The target is a cyanobacterial protein containing a forkhead-associated (FHA) domain. Its site is mostly loops, which present arginines alongside exposed aromatic and other nonpolar side chains.

Target sequence: MITVTLLHPTQPVTVQTWSFDTKLTIAIGRATENDVVIYSPVVSRHHVEIQFTQTYWNLVNLGTNGTYIDGKLIQEISVTDGLIVRLARTGPRIQIYLDRPVETTPPLTLADWYNPPFGEGVTVSFEQ

The starting design is a 69-residue minibinder with an N-terminal loop and two helices: PPPYYFDFDNPNLSLEQKIINYKYGLKYETESLKYYIKKGELSEKEIKEVKEDILIKYKEYLELIKQAQ

Folding the sequences together gives this model.
């Protein structure tokens, strides 16, 4: 069993949790076909893959902006319980737990982070 | 930086909740893209990819709005 948590950017709390009992390969990235989907512009569509290699879990960077542990770029590393990696140099952090249940938290709404007007439609614009 | 951890595809959400999630998620993604563009932390390829992904979610949002009518 492997559990991935998305960490809050500024507080010591978990934002979202994914648990996998039987999967041996966990794909992580911005694209919606990943097992763990993280919606950040600096995260690649296919950023990280965690693979079980018969005896241990291995984490591989696939992202163009890289994957970091304590500010150091990594390409491949053996996963230890509680490992924290950062996706891109300034991107979100995930924490990986092995072979134990982790408390799940309901998804936070955007209102929990700031109070946008409710009831309004949204229009997408990329004007600069 | 603004966080991007909103779950657009949560199967446990009602149509109304899904619309709310899309609205706020699109706002966050758009603002985060503008933030990172301003900071110079994205290549032109990354900007194009993120815009494409946001527009796909925007089209999905518009379809959800039609379903709720």
């Amino acid at each position: 069993m492997i559990t991935v948590t998305l960490l809050h950017p500024t507080q010591p709390v978990t934002v979202q949790t994914w648990s996998f009992d039987t999967k041996l390969t966990i794909a992580i990235g911005r694209a919606t076909e990943n097992d763990v989907v993280i919606y950040s512009p600096v995260v690649s569509r296919h950023h990280v893959e965690i693979q079980f290699t018969q005896t241990y879990w291995n984490l591989v960077n696939l992202g163009t902006n890289g994957t970091y542990i304590d500010g150091k770029l990594i390409q491949e590393i053996s996963v230890t319980d509680g490992l924290i990696v950062r996706l891109a140099r300034t991107g979100p952090r995930i924490q990986i737990y092995l072979d134990r249940p982790v408390e799940t938290t309901p998804p936070l709404t955007l209102a929990d982070w700031y109070n946008p007007p409710f009831g309004e439609g949204v229009t997408v614009s990329f004007e600069q | 930086p603004p966080p991007y951890y909103f779950d657009f595809d949560n199967p446990n959400l009602s149509l109304e909740q899904k619309i709310i999630n899309y609205k706020y998620g699109l706002k966050y993604e758009t603002e985060s893209l503008k933030y990172y563009i301003k900071k110079g932390e994205l290549s032109e390829k990354e900007i194009k990819e993120v815009k494409e992904d946001i527009l796909i979610k925007y089209k999905e949002y518009l379809e959800l709005i039609k379903q709720a009518q």

All structures and effects on binding here are computational predictions, not measurements. Each mutant is compared with the parent sequence, the best design up to that point. Edits always refer to the binder.

Problem. How does Pro3Leu/Val50Glu/Lys57His/Tyr58Leu fare?

Solution. It ranks worse, with no reliable binding pose. In the parent sequence, loop residue Pro3 rests on target Trp113, while the three second-helix residues meet target Arg30, Pro41, Tyr39, Thr123 and Val124. Burying a glutamate against target Pro41 may be costly.

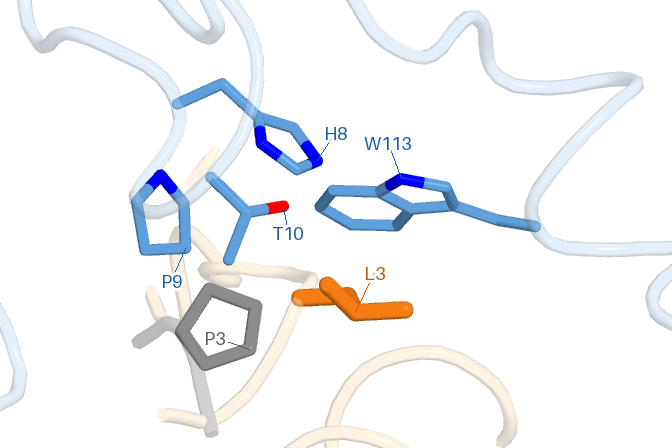
Pro3Leu near target Pro9 and Trp113, with the old side chain gray, the new one orange and target residues blue. The close-ups each come from a single predicted structure, whose polar contacts are dashed; the text follows the consensus of the predictions, so the two can differ.

Problem. What does Lys23Ala/Tyr61Leu, one edit in each helix, do?

Solution. It is predicted to be damaging, and its placement is uncertain. Both original residues touch target Val122, and the lysine hydrogen-bonds to the backbone of target Glu120, which alanine's side chain cannot do.

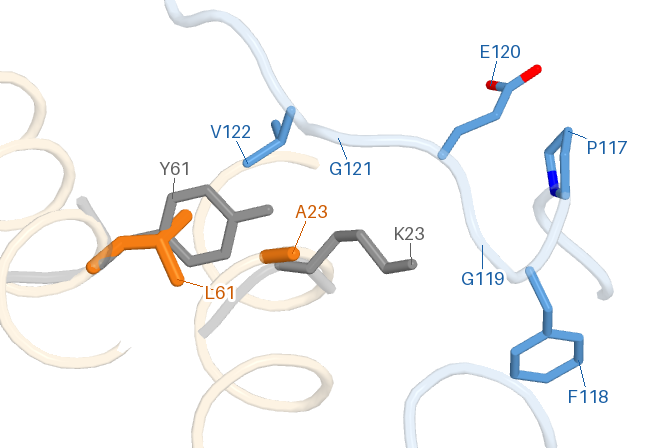
Lys23Ala/Tyr61Leu laid onto the earlier pose, near target Glu120 and Val122.

Problem. What follows from Glu29Tyr/Ile37Val in the first helix?

Solution. A large predicted gain, making this mutant the parent sequence. Binder Glu29 meets only target Tyr39, whereas tyrosine also covers Ser40 and Pro41 in a shifted pose. A ring plausibly suits this uncharged patch better than a carboxylate. Position 37 hardly engages the target before or after, so tyrosine is the likelier cause, though neither edit is tested alone.

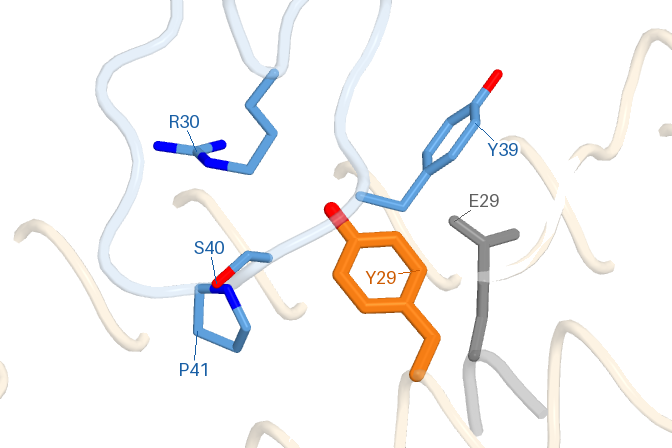
Glu29Tyr beside target Tyr39, Ser40 and Pro41.

Problem. How does Leu33Ile/Tyr36Ile, in the same helix, compare?

Solution. It ranks far worse and cannot be placed confidently. Both original side chains lie against target Pro41, and the tyrosine also contacts target Val42 and hydrogen-bonds to the Thr90 backbone. Isoleucine lacks that reach and hydroxyl, and its branching is less suited to helices.

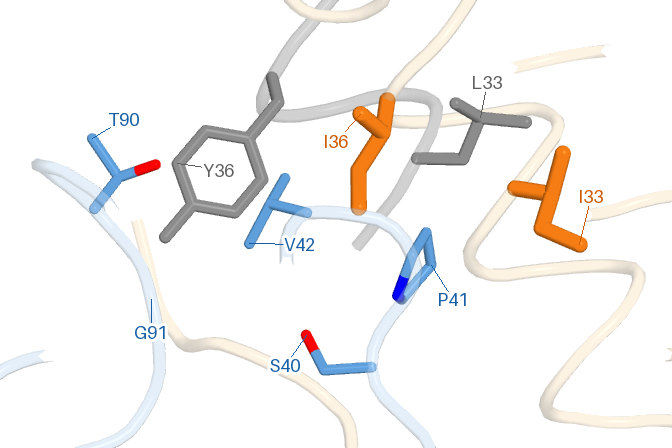
Leu33Ile/Tyr36Ile near target Pro41, Val42 and Thr90.

Problem. What comes of changing charges with Asp7Lys/Gln17Glu?

Solution. The pair is predicted to be tolerated, ranking about level, and is not kept. Loop position 7 loses its hydrogen bond to target Gln16 but stays in contact, suggesting the bond is dispensable. Position 17 remains peripheral.

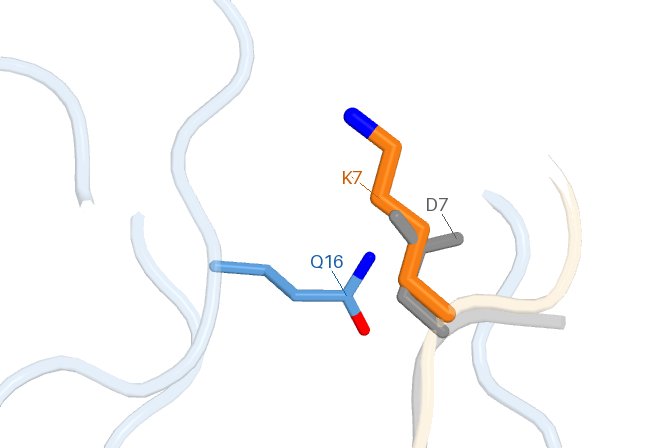
Asp7Lys beside target Gln16.

Problem. Where does Asn12Leu/Asn21Met/Tyr24Trp/Lys57Met rank?

Solution. Far worse. As the pose shifts, first-helix position 21 leaves target Trp113, and position 24 trades target Pro116 for Val124. Binder Met57 still touches target Tyr39 but loses lysine's hydrogen bond. Any of these could contribute.

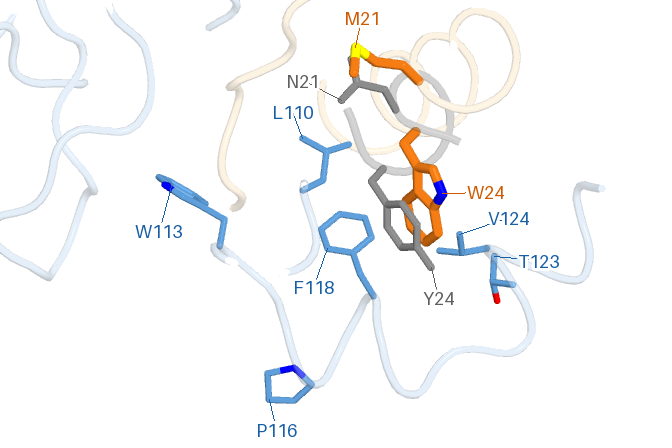
Asn21Met/Tyr24Trp near target Trp113, Pro116 and Val124.

Problem. What is the effect of Leu42Phe/Glu49His?

Solution. This mutant is predicted to bind far worse and has no dependable pose. Binder Leu42, between the helices, sits against target Pro41 and Val42, where a rigid ring may fit poorly. Histidine also lacks the negative charge that pairs second-helix Glu49 with target Arg30.

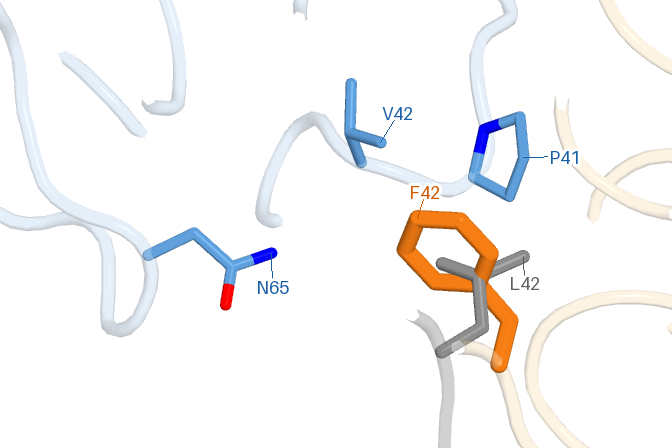
Leu42Phe near target Pro41, Val42 and Asn65.

Problem. How does the first helix take Tyr28Met/Ser32Arg?

Solution. The result is a predicted loss. Methionine only grazes target Phe118, while arginine keeps serine's contact with target Pro41 and adds Ser40. The pose moves and binder Tyr29 loses target Ser40, so the larger residue may crowd this patch.

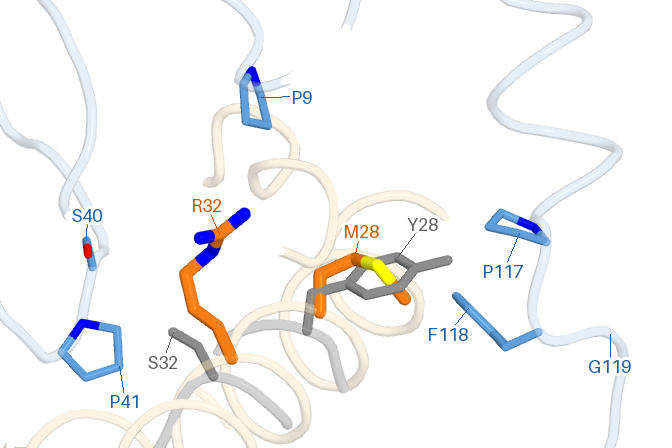
Tyr28Met/Ser32Arg near target Ser40, Pro41 and Phe118.

Problem. What happens with Asn10Arg/Lys39Ile/Leu42Ile/Glu49Met?

Solution. It ranks far worse. Positions 10 and 39 make little or no contact. In the altered pose, binder Ile42 gives up target Val42, and Met49 stays against target Arg45 but cannot form the salt bridge to Arg30. These losses seem the likeliest explanation.

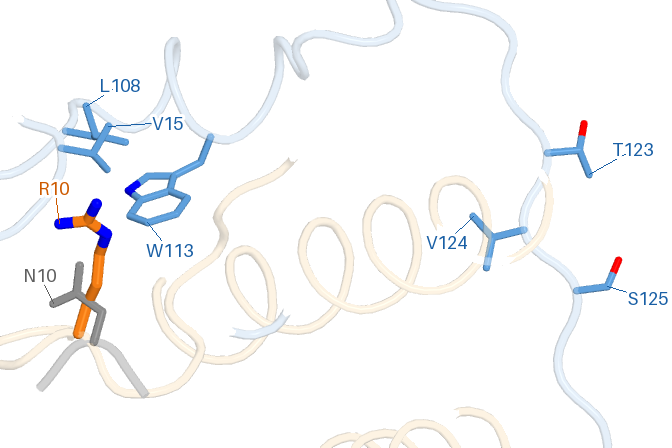
Asn10Arg near target Val15, Leu108 and Trp113.

Problem. What if Leu42Phe returns as Leu42Phe/Glu52Asp?

Solution. The predicted loss is again large. Phenylalanine retains target Pro41 and Val42, but the binder shifts and its Glu41 no longer lies against target Thr90. Shortening position 52 removes only a glancing contact with target Arg45, which casts suspicion on the bulky ring.

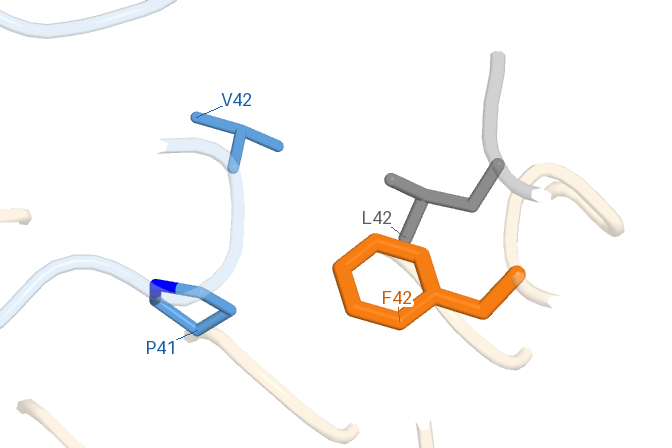
Leu42Phe beside target Pro41 and Val42.

Problem. How does Leu13Phe/Gln17Met compare with the parent sequence?

Solution. It ranks about the same and is not carried forward. Loop position 13 exchanges target Trp113 for Leu110, perhaps an even trade of nonpolar contacts. The methionine merely brushes target Leu110.

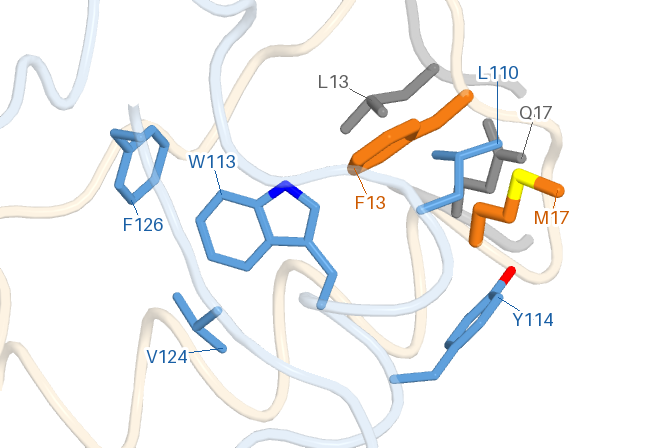
Leu13Phe/Gln17Met near target Leu110 and Trp113.

Problem. What does Tyr5Asn/Glu49Tyr bring?

Solution. It is predicted to be severely damaging. In a shifted pose, the loop asparagine gains hydrogen bonds to target Gln16 and the backbones of Val37 and Tyr39. Position 49, however, loses its salt bridge to target Arg30, which the new bonds may fail to offset.

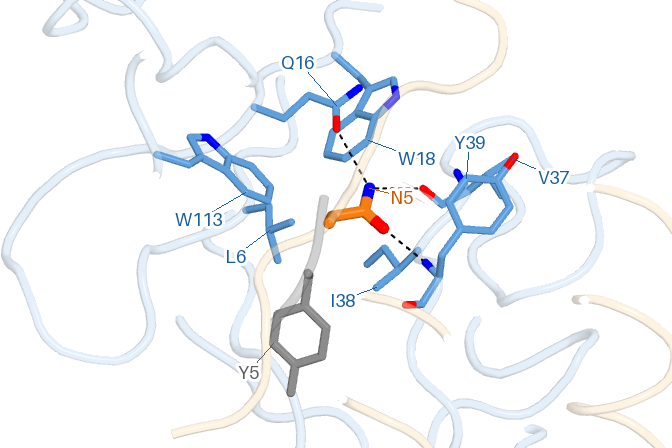
Tyr5Asn near target Gln16, Val37 and Tyr39.

Problem. Where does Tyr5Phe/Gln17Thr/Tyr29Ser/Asp53Ser land?

Solution. It ranks far worse, without a trustworthy pose. Serine is probably too small to replace binder Tyr29 across target Tyr39, Ser40 and Pro41. Nor can it reproduce the salt bridges from second-helix Asp53 to target Arg30 and Arg45.

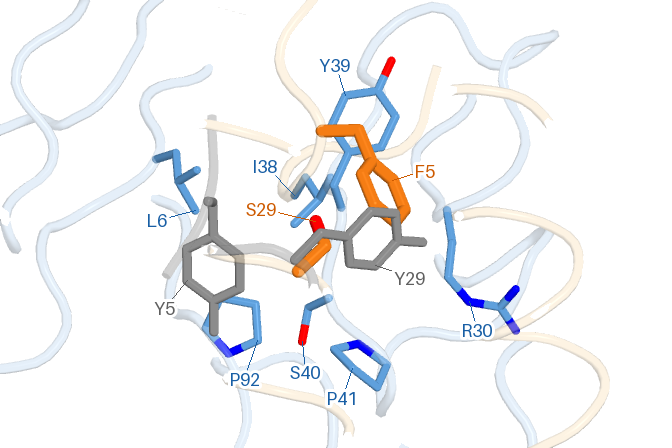
Tyr5Phe/Tyr29Ser laid onto the earlier pose, near target Tyr39, Ser40 and Pro41.

Problem. How do the loop edits Leu13Arg/Glu41Trp fare?

Solution. The mutant is predicted to bind worse. Arginine drops leucine's contact with target Trp113, and tryptophan touches target Thr90 without glutamate's hydrogen bond. The binder also moves, separating its Asp7 from target Gln16, so the cost may be shared.

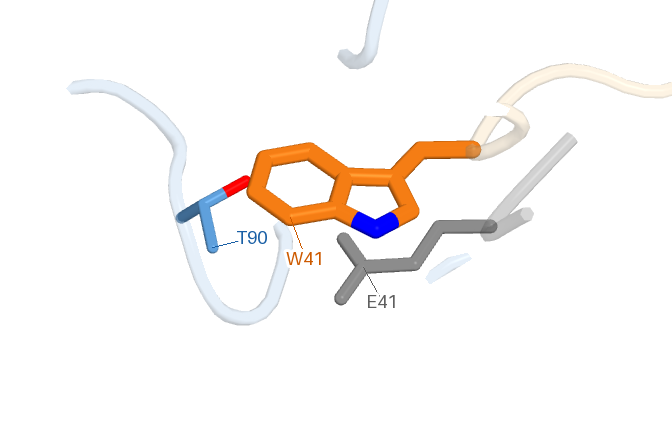
Glu41Trp beside target Thr90.

Problem. What results from Pro3His/Phe6Ile/Asn21Gln/Tyr28Glu?

Solution. The set is predicted to be advantageous, and this mutant becomes the parent sequence. With the pose adjusted, histidine meets target Trp113 and isoleucine settles against target Tyr39, where their predecessors make little or no contact. Binder Tyr4 gains target Ser40, and binder Tyr5 moves from target Tyr39 to Val15 and Trp113. Position 21 leaves target Trp113 and position 28 stays out of contact, so a better-seated N-terminal loop is a plausible cause, though no edit is isolated.

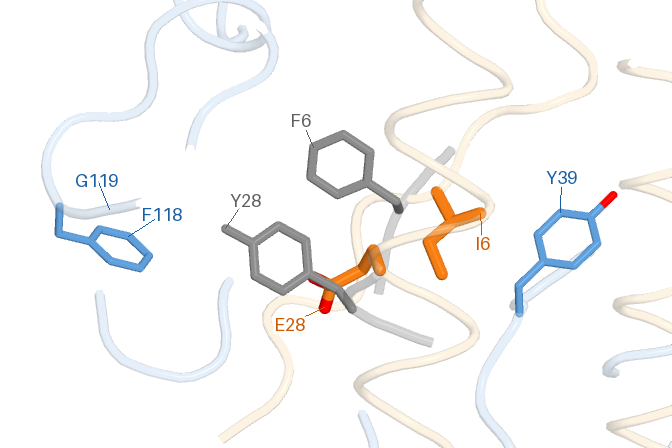
Phe6Ile/Tyr28Glu with target Tyr39, Phe118 and Gly119.

Problem. How does His3Asn/Tyr4Ile/Ile20Tyr/Glu49Gln rank?

Solution. Worse. Position 3 loses target Trp113, position 4 loses target Pro9 and Pro92, and the new tyrosine only skims the surface. Glutamine resembles glutamate in shape but forfeits the salt bridges to target Arg30 and Arg45, again suggesting that charge matters.

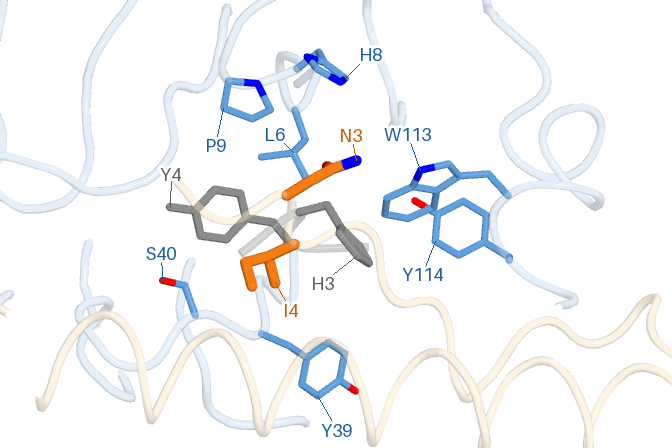
His3Asn/Tyr4Ile near target Pro9, Ser40 and Trp113.

Problem. What is predicted for Pro2Phe/Tyr4Phe/Asp7Asn/Lys27Pro?

Solution. A large loss. Proline removes lysine's hydrogen bond to the backbone of target Glu120 and may distort the first helix. In the changed pose, binder Phe4 keeps target Pro9 but not Ser40 or Pro92. Asparagine's new hydrogen bond to target Gln16 apparently cannot compensate.

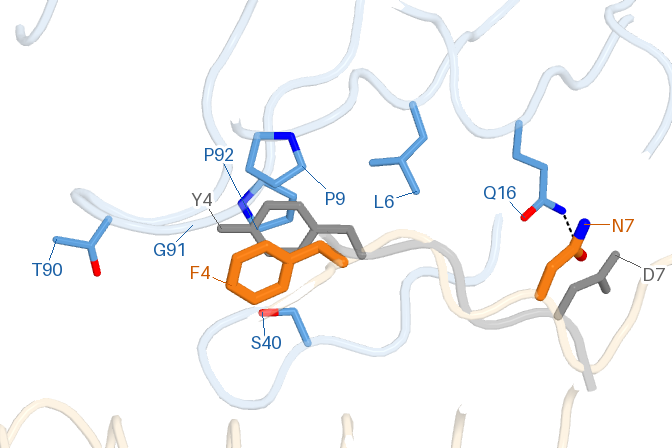
Tyr4Phe/Asp7Asn near target Pro9, Gln16, Ser40 and Pro92.

Problem. What does Tyr5Arg/Asp7Glu/Tyr36Leu/Glu41His do?

Solution. It ranks far worse. Arginine and glutamate find hydrogen bonds to the target backbone, but position 5 loses target Trp113. Positions 36 and 41 both surrender hydrogen bonds to target Thr90, which may help hold the binder in place.

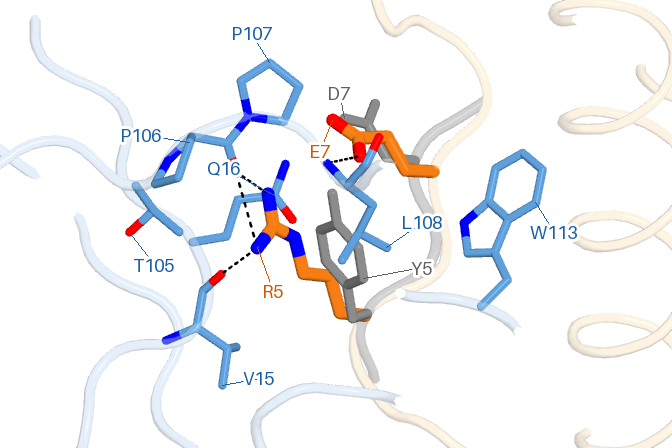
Tyr5Arg/Asp7Glu near target Val15, Leu108 and Trp113.

Problem. How does Tyr4Leu/Val50Met compare?

Solution. It is predicted to bind far worse. Leucine keeps target Pro92 but loses Pro9 and Ser40. Methionine retains valine's partners, target Arg30 and Pro41, yet the pose shifts and binder Tyr29 leaves that proline. Either the missing ring or the longer side chain could be responsible.

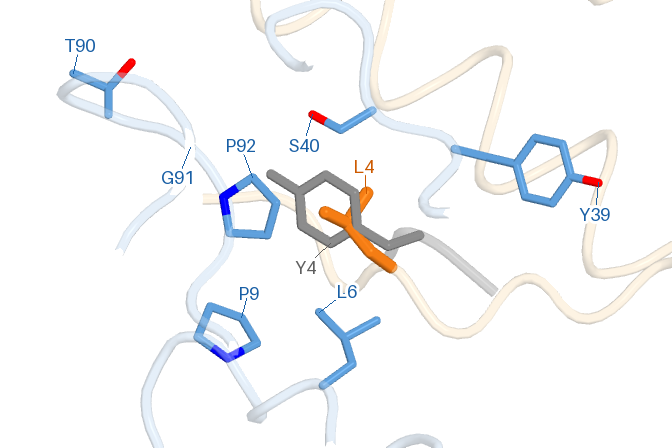
Tyr4Leu near target Pro9, Ser40 and Pro92.

The best design overall carries Pro3His/Phe6Ile/Asn21Gln/Tyr28Glu/Glu29Tyr/Ile37Val. It ranks far better than the start and has a confidently predicted interface.

Final sequence: PPHYYIDFDNPNLSLEQKIIQYKYGLKEYTESLKYYVKKGELSEKEIKEVKEDILIKYKEYLELIKQAQ

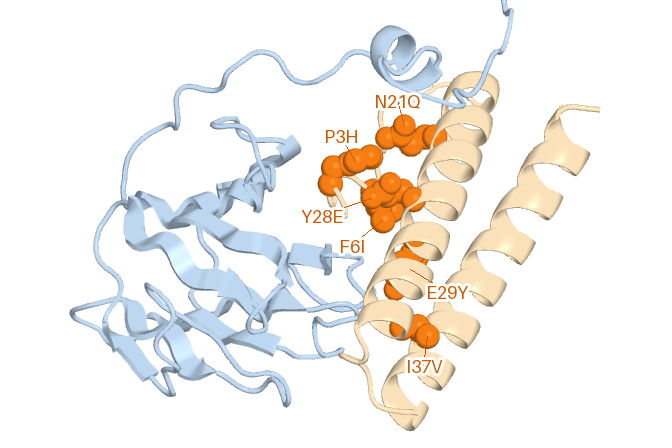
The final complex, with the target pale blue, the binder pale orange and side chains that differ from the start as orange spheres.

The predictions favor a binder that covers target Tyr39, Pro41 and Val42 with tyrosines at positions 29 and 36, aliphatic side chains such as Leu33, Leu42 and Val50, and a small residue at 32. They also favor acids at binder positions 49 and 53 facing target Arg30 and Arg45, and hydrogen bonds from binder Tyr36 and Glu41 to target Thr90. In the N-terminal loop, the preferred arrangement puts His3 and Tyr5 on target Trp113, Tyr4 against target Pro9, Ser40 and Pro92, and Ile6 on target Tyr39.

Because every mutant combines edits, these preferences are inferences. They argue against neutralizing the acid pair, replacing the interface tyrosines, adding bulk at 32 or 42, or putting proline in the first helix, even when the mutant picks up new hydrogen bonds elsewhere.